Scientist: The target is UPF0235 protein ENL64_08890, from an Anaerolineae bacterium.

Target sequence: MKTLNWVGEDAFPVWVKPRAGRDQVIGLREGALHVALKSPPVEGRANEALLRFLAEVLEVRPGQVALVSGERSRHKVVRISGLAPEELRRRLEAVLRQVGGGEERHV

Starting minibinder: QITEEDKKELEKALLELKKRKKKSFSKVRKKYSKLLNSEEDDEDEIFGLVFALADLFGNDEKIISLLFKFSNENLKGFKKFIKKIFKQ

Modelled complex:
């Protein structure tokens, strides 16, 4: 993952876009995983929605996804436990490849 | 825990980045000028600044990790630290 600004081996920055039409990974924004969520930006609910969504797309259990920082911010750091660092990177790369067509266009 | 040696390493890296990527550093300064000139500590804006600075370092994983470690442990102290760097 060339442009994601990894925080150590198992954590990465996430930029949340709330009140979106659907939950989805948008791509990368300033070295952070850019994630759209339907949830309004109500602290507890938005954070829970983010962690659940990331667990789903990265195919890990909900307990493997933790919020490290940014509880009250759209700029968050998330940690994924229970995966080898290389496997986490491969899964994130695969998720971004599914979105990459949009960025390869002029969007 | 962020140490004083870590803060010195980060300061050195930021000053070198400021010299090496003057235009990019200036753009971040302009984008966050309201935050940097305010006494209010908007958490979202401070973390936004952290993200922008981390992106300027690219693949320097050690420095990026220090940036996030410092800001996560002491957000107000991080803001003061960065204001000092931008003044120089």
């Amino acid at each position: 993952m060339k442009t994601l600004n990894w925080v150590g081996e198992d954590a990465f920055p996430v930029w949340v876009k709330p009140r979106a039409g659907r939950d989805q990974v948008i791509g990368l924004r300033e070295g952070a995983l850019h994630v759209a969520l339907k949830s309004p930006p109500v602290e507890g609910r938005a954070n829970e929605a983010l962690l659940r969504f990331l667990a789903e797309v990265l195919e890990v259990r909900p307990g493997q996804v933790a919020l490290v920082s940014g509880e009250r911010s759209r700029h968050k750091v998330v940690r994924i436990s229970g995966l080898a660092p290389e496997e986490l990177r491969r899964r994130l790369e695969a998720v971004l490849r599914q979105v990459g067509g949009g960025e390869e266009r002029h969007v | 825990q962020i140490t004083e040696e870590d803060k010195k390493e980060l300061e050195k890296a930021l000053l070198e980045l400021k010299k090496r990527k003057k235009k990019s550093f200036s753009k971040v300064r302009k984008k966050y000028s309201k935050l940097l000139n305010s006494e209010e500590d908007d958490e979202d804006e401070i973390f936004g600044l952290v993200f922008a600075l981390a992106d300027l370092f690219g693949n320097d994983e050690k420095i990026i990790s220090l940036l996030f470690k410092f800001s996560n442990e002491n957000l107000k102290g991080f803001k003061k630290f960065i204001k000092k760097i931008f003044k120089q």

None of these binders has been made or tested, so structures and binding effects alike are predictions.

The first mutant is F51->W + A54->Y + G58->S. Binder F51 rests against the target's P13, V14, W15, A32 and H75, while A54 and G58 graze its N5. Would you categorise it as affinity-enhancing, affinity-reducing or neutral?

Colleague: Strongly affinity-reducing, as predicted, with no reliable bound arrangement. Two larger rings on the binder's third helix may crowd the interface, though the mutations can't be judged separately.

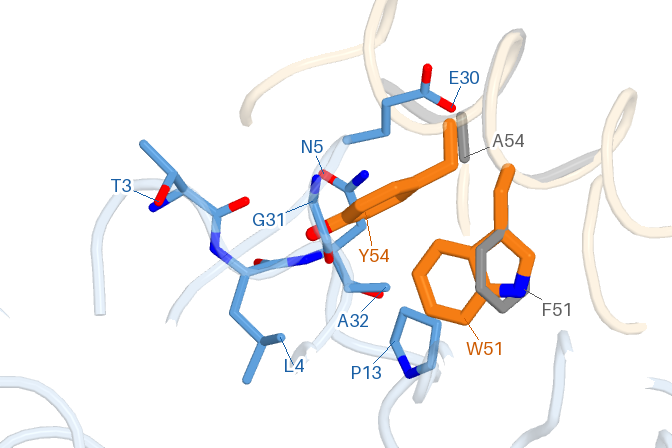
F51->W and A54->Y overlaid on the earlier pose near target N5, P13 and A32, with old side chains gray, new ones orange and target residues blue. Each close-up shows one of several predicted models, with close polar atoms joined by dashes; a bond that most other predictions lack is treated as absent in the text.

Scientist: Back on the starting design, take L15->K + G48->F + A54->P. L15 has no lasting hold on the target, G48 brushes target H75, and A54 brushes N5. Hypothetically, would binding be worse or better?

Colleague: Much worse, by the prediction, and the complex is uncertain. Proline lacks the backbone NH a helix needs, and phenylalanine may not fit where glycine sat. Either could be responsible.

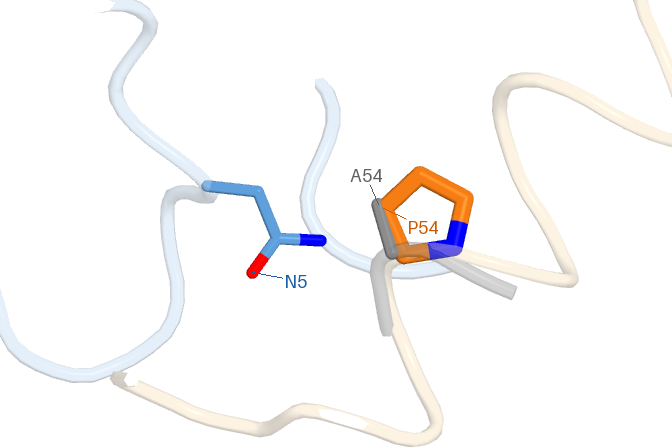
A54->P overlaid on the earlier pose beside target N5.

Scientist: Next is N37->Y + E61->P + K69->L. Only E61 reaches the target consistently, just skimming its R89. Does the binder bind more or less avidly?

Colleague: Far less avidly, the modelling suggests, with no trustworthy placement. Proline removes a negative charge near that arginine and might disturb the fourth helix, but the old contacts explain little.

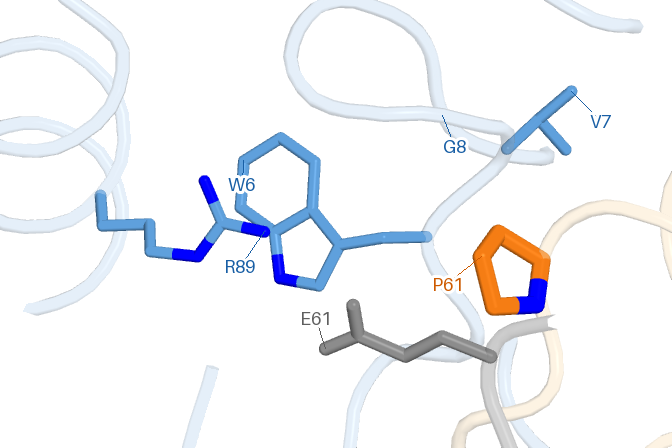
E61->P with target W6, V7, G8 and R89.

Scientist: How would you class F47->K + F51->V + A54->L? F47 lies against target G70 and H75, F51 covers the patch around P13 and W15, and A54 is at the edge of N5.

Colleague: As a large predicted loss of affinity, without a dependable docked structure. Two aromatic rings go at once, probably taking much of the buried nonpolar surface with them.

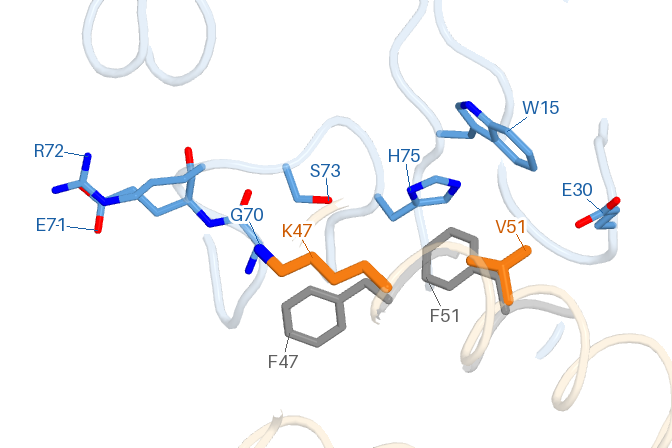
F51->V and F47->K overlaid on the earlier pose near target W15, G70 and H75.

Scientist: Would D55->F + G58->S + N72->Y make binding worse or better? D55 leans on target E30, G58 grazes N5, and N72 meets S69.

Colleague: Much better, in the prediction, so this becomes the best design so far. F55 still lies against target E30, S58 makes no persistent contact, and Y72 spans both V68 and S69. Removing an acid beside a glutamate may relieve repulsion, and tyrosine offers more surface to the target's strand. No single mutation can take the credit.

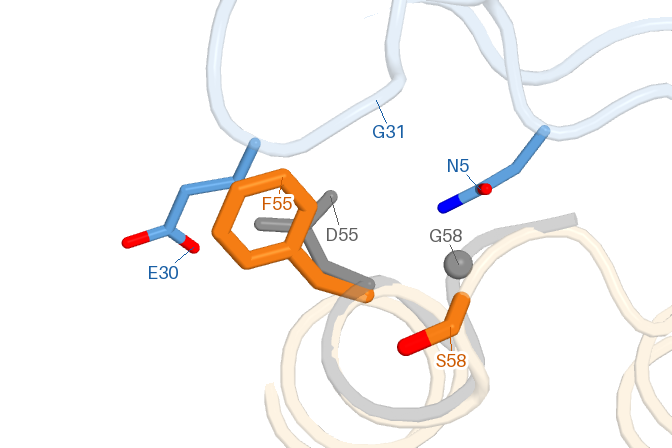
D55->F and G58->S with target N5, E30 and G31.

Scientist: On that new background, try G48->V + F55->D + Y72->N. G48 sits lightly by target H75, F55 against E30, and Y72 across V68 and S69. More avid or less?

Colleague: Much less avid, as computed, and the binder finds no convincing position. This undoes two of the previous mutations, which fits their having helped, but valine at 48 could also obstruct the approach to target H75.

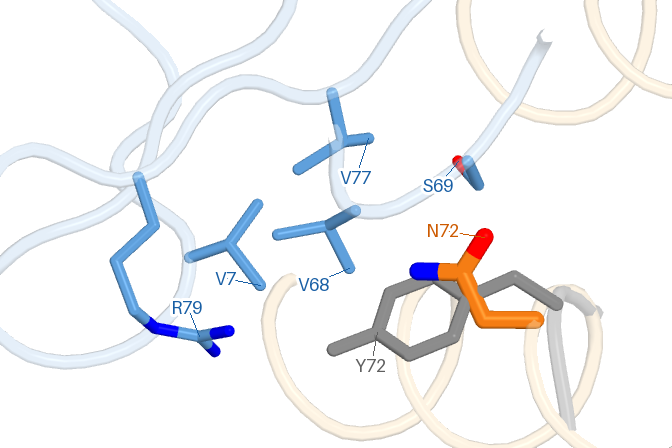
Y72->N overlaid on the earlier pose near target V68, S69 and V77.

Scientist: Categorise F47->Q + N59->T + E61->Q. F47 contacts target G70 and H75, while N59 and E61 only skim its T3 and R89, respectively.

Colleague: Affinity-reducing, according to the prediction. Q47 keeps target H75 but loses G70, and T59 has no regular partner. Q61 gains a hydrogen bond to the backbone of target G8, which seemingly can't make up for losing a ring and a charge.

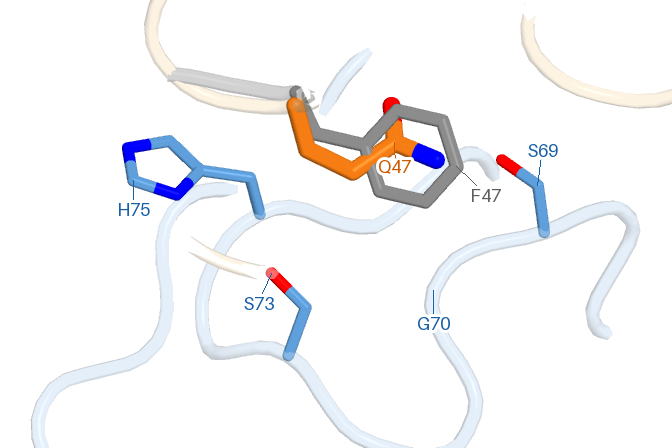
F47->Q with target S69, G70, S73 and H75.

Scientist: Suppose the only mutation is I64->K. The isoleucine nestles against target N5. Worse or better?

Colleague: Far worse, in the model, which no longer gives a credible complex. Although asparagine is polar, this spot seems to suit a compact nonpolar side chain. Lysine may be costly to shield from water there.

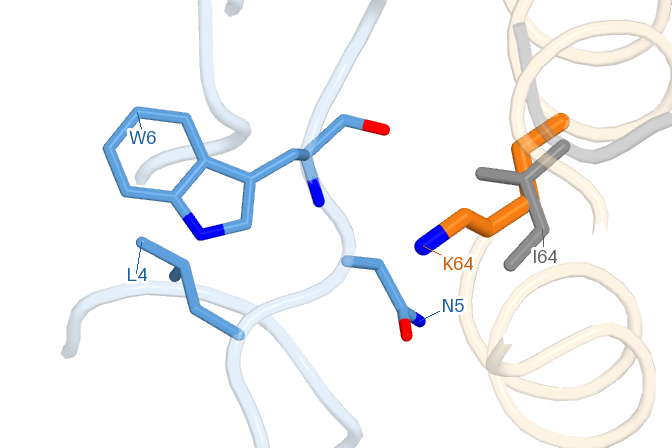
I64->K with target L4, N5 and W6.

Scientist: Binder F68 sits among target V7, P13 and V77. After F68->Y, is binding more or less avid?

Colleague: It is predicted to be far less avid. Tyrosine touches the same three residues, so the contacts alone don't explain the drop. Plausibly its hydroxyl is pushed into a nonpolar patch with no hydrogen-bonding partner.

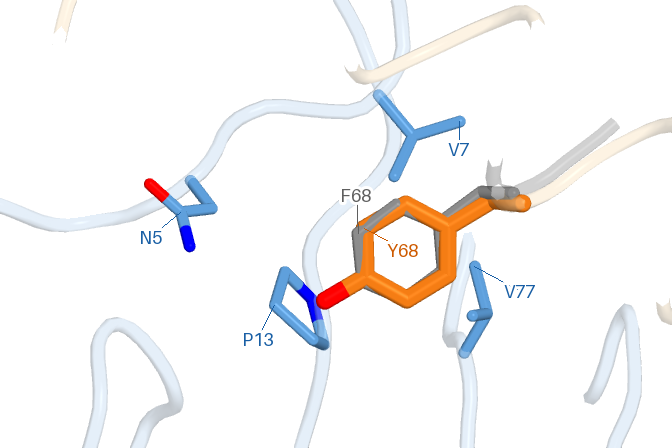
F68->Y with target N5, V7, P13 and V77.

Scientist: Where does E43->M + F55->A + E61->D fall? E43 skirts the target loop from G70 to S73, F55 rests on E30, and E61 is marginally in reach of R89.

Colleague: Among the strongly affinity-reducing predictions, with the binding mode unresolved. Methionine removes a charge near target R72, aspartate shortens the reach toward R89, and alanine offers E30 little. Any of these might contribute.

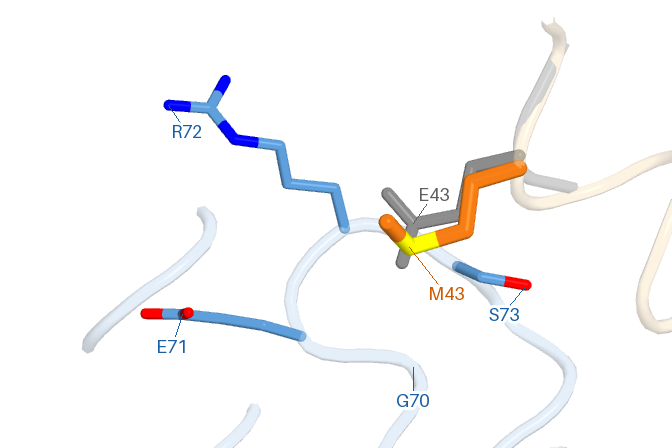
E43->M overlaid on the earlier pose beside target G70, E71, R72 and S73.

Scientist: What about F55->M alone, replacing the ring that lies against target E30? Would that hurt or help?

Colleague: It is expected to hurt greatly, and no clear bound structure emerges. Methionine is nonpolar too, so hydrophobicity evidently isn't enough here. Its flexibility might be a cost, but the contacts don't settle that.

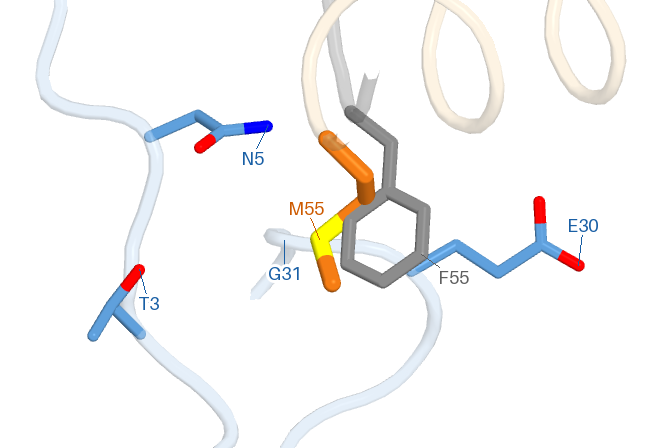
F55->M with target T3, N5, E30 and G31.

Scientist: Consider I46->V + F51->V + Y72->D. I46 stays largely off the target, F51 fills the patch around its P13 and W15, and Y72 covers V68 and S69. More or less avid?

Colleague: Far less, by the prediction, and the placement is unreliable. Valine probably leaves the F51 site underfilled, while aspartate puts a charge where a ring met target V68. Their shares can't be separated.

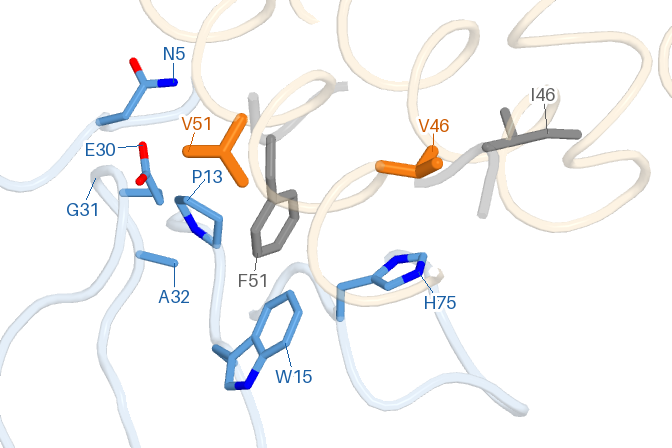
F51->V and I46->V with target P13, W15, A32 and H75.

Scientist: How would you categorise Y72->W, at the position lying over target V68 and S69?

Colleague: Affinity-reducing, as modelled. Tryptophan keeps both contacts and also reaches target V7 and V77, so touching more residues doesn't guarantee a gain. The larger ring may fit less comfortably, though that is an inference.

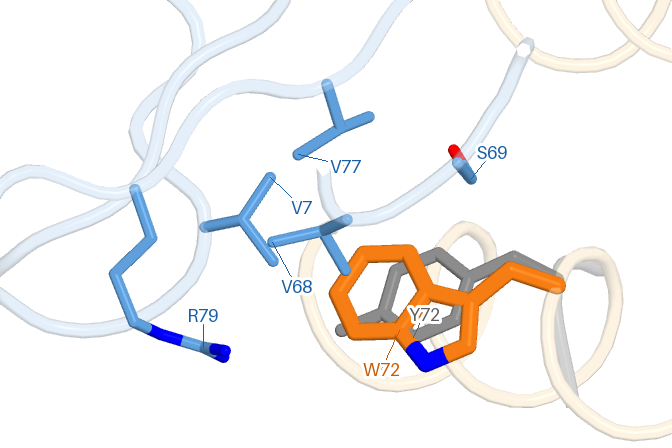
Y72->W with target V7, V68, S69 and V77.

Scientist: Hypothetically, would F55->S make the binder worse or better? The phenylalanine's partner is still target E30.

Colleague: Better, the prediction says, and it becomes the best design so far. Serine stays against E30 and adds a hydrogen bond to its backbone. That likely explains the gain: a small, uncharged hydroxyl can make a bond that phenylalanine, methionine and alanine side chains cannot, without aspartate's repulsion.

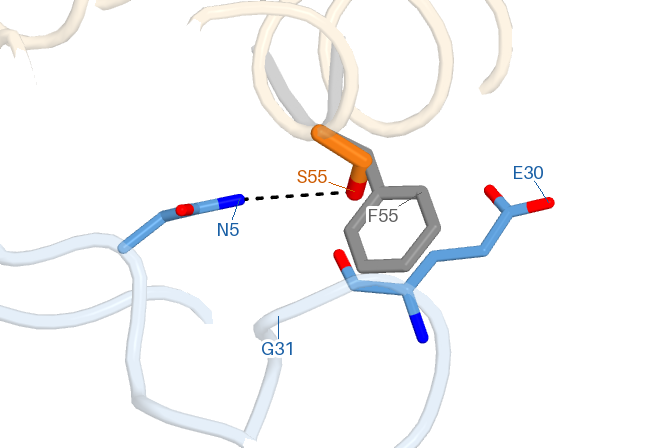
F55->S with target N5, E30 and G31.

Scientist: With S55 in place, take I64->K again, changing the side chain against target N5. More avid or less?

Colleague: Far less avid in the prediction, again with no well-defined complex. The same result on two backgrounds supports the idea that lysine is a poor match for this site.

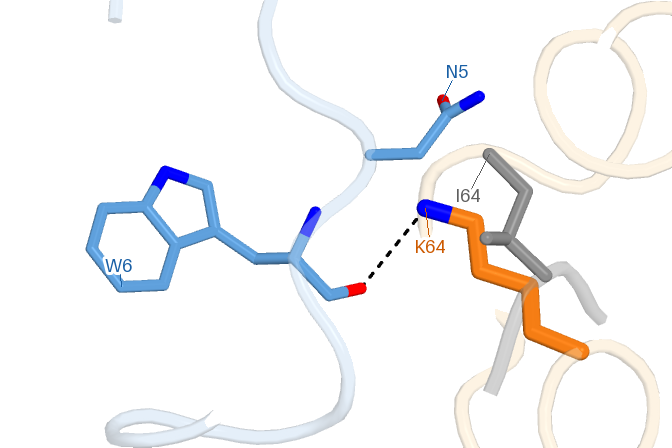
I64->K with target N5 and W6.

Scientist: Categorise F47->K + S55->D + Y72->N. F47 meets target G70 and H75, S55 bonds to the E30 backbone, and Y72 in this design covers V68, S69 and V77.

Colleague: Strongly affinity-reducing, as computed. K47 lies against target S73 and H75. D55 stays by E30 but bonds to the G31 backbone instead, and N72 has only a hydrogen bond to S69. Elsewhere, binder D44 loses a hydrogen bond to target H75, and binder K69 loses touch with V7. The new polar contacts probably can't repay two lost rings and an acid returned beside E30.

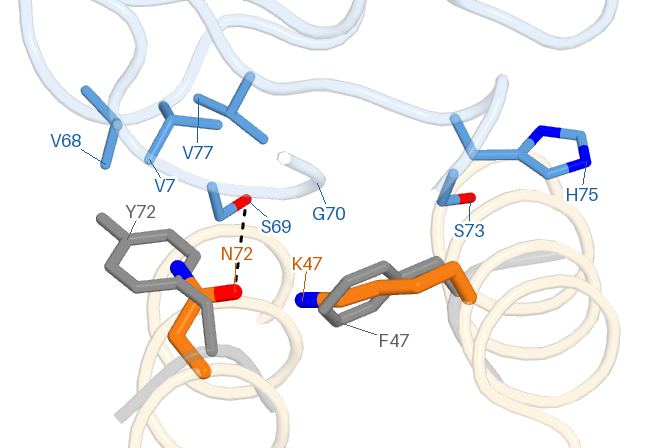
F47->K and Y72->N with target V68, S69, G70, S73 and H75.

Scientist: Which design is best overall?

Colleague: The one carrying D55->S + G58->S + N72->Y relative to the start. Its predicted binding is far better, and its interface is modelled with confidence.

Final sequence: QITEEDKKELEKALLELKKRKKKSFSKVRKKYSKLLNSEEDDEDEIFGLVFALASLFSNDEKIISLLFKFSYENLKGFKKFIKKIFKQ

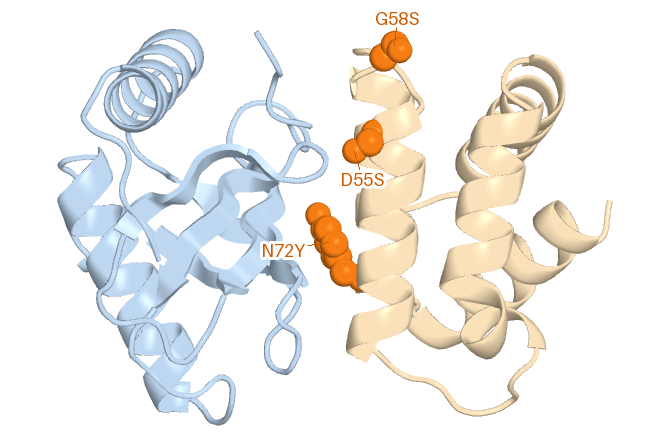
The whole final complex, with the target pale blue, the binder pale orange and the side chains that differ from the start as orange spheres.

Scientist: So what does this target want from a binder?

Colleague: The predictions favor nonpolar contacts from the binder's third and fourth helices, bordered by polar ones. They favor phenylalanine at 68 against target V7, P13 and V77, isoleucine at 64 against N5, and tyrosine at 72 over V68, S69 and V77. Binder F47, by target G70 and H75, and F51, by P13 and W15, also look worth keeping, though they were only changed alongside other positions.

At 55, they favor a small hydrogen-bonding side chain for the target's E30 backbone. Binder D44, never varied, bonds to target S73, R74 and H75, including a salt bridge with R74. Binder E61 pairs with target R89, S65 bonds to the G8 backbone, and K69 rests on V7. Whether S58 helps is unknown.

Single mutations argue against lysine at 64, tyrosine at 68, methionine at 55 and tryptophan at 72. More tentatively, the predictions disfavor an acid beside target E30, extra bulk at binder positions 48 and 54, and proline in the contacting helices.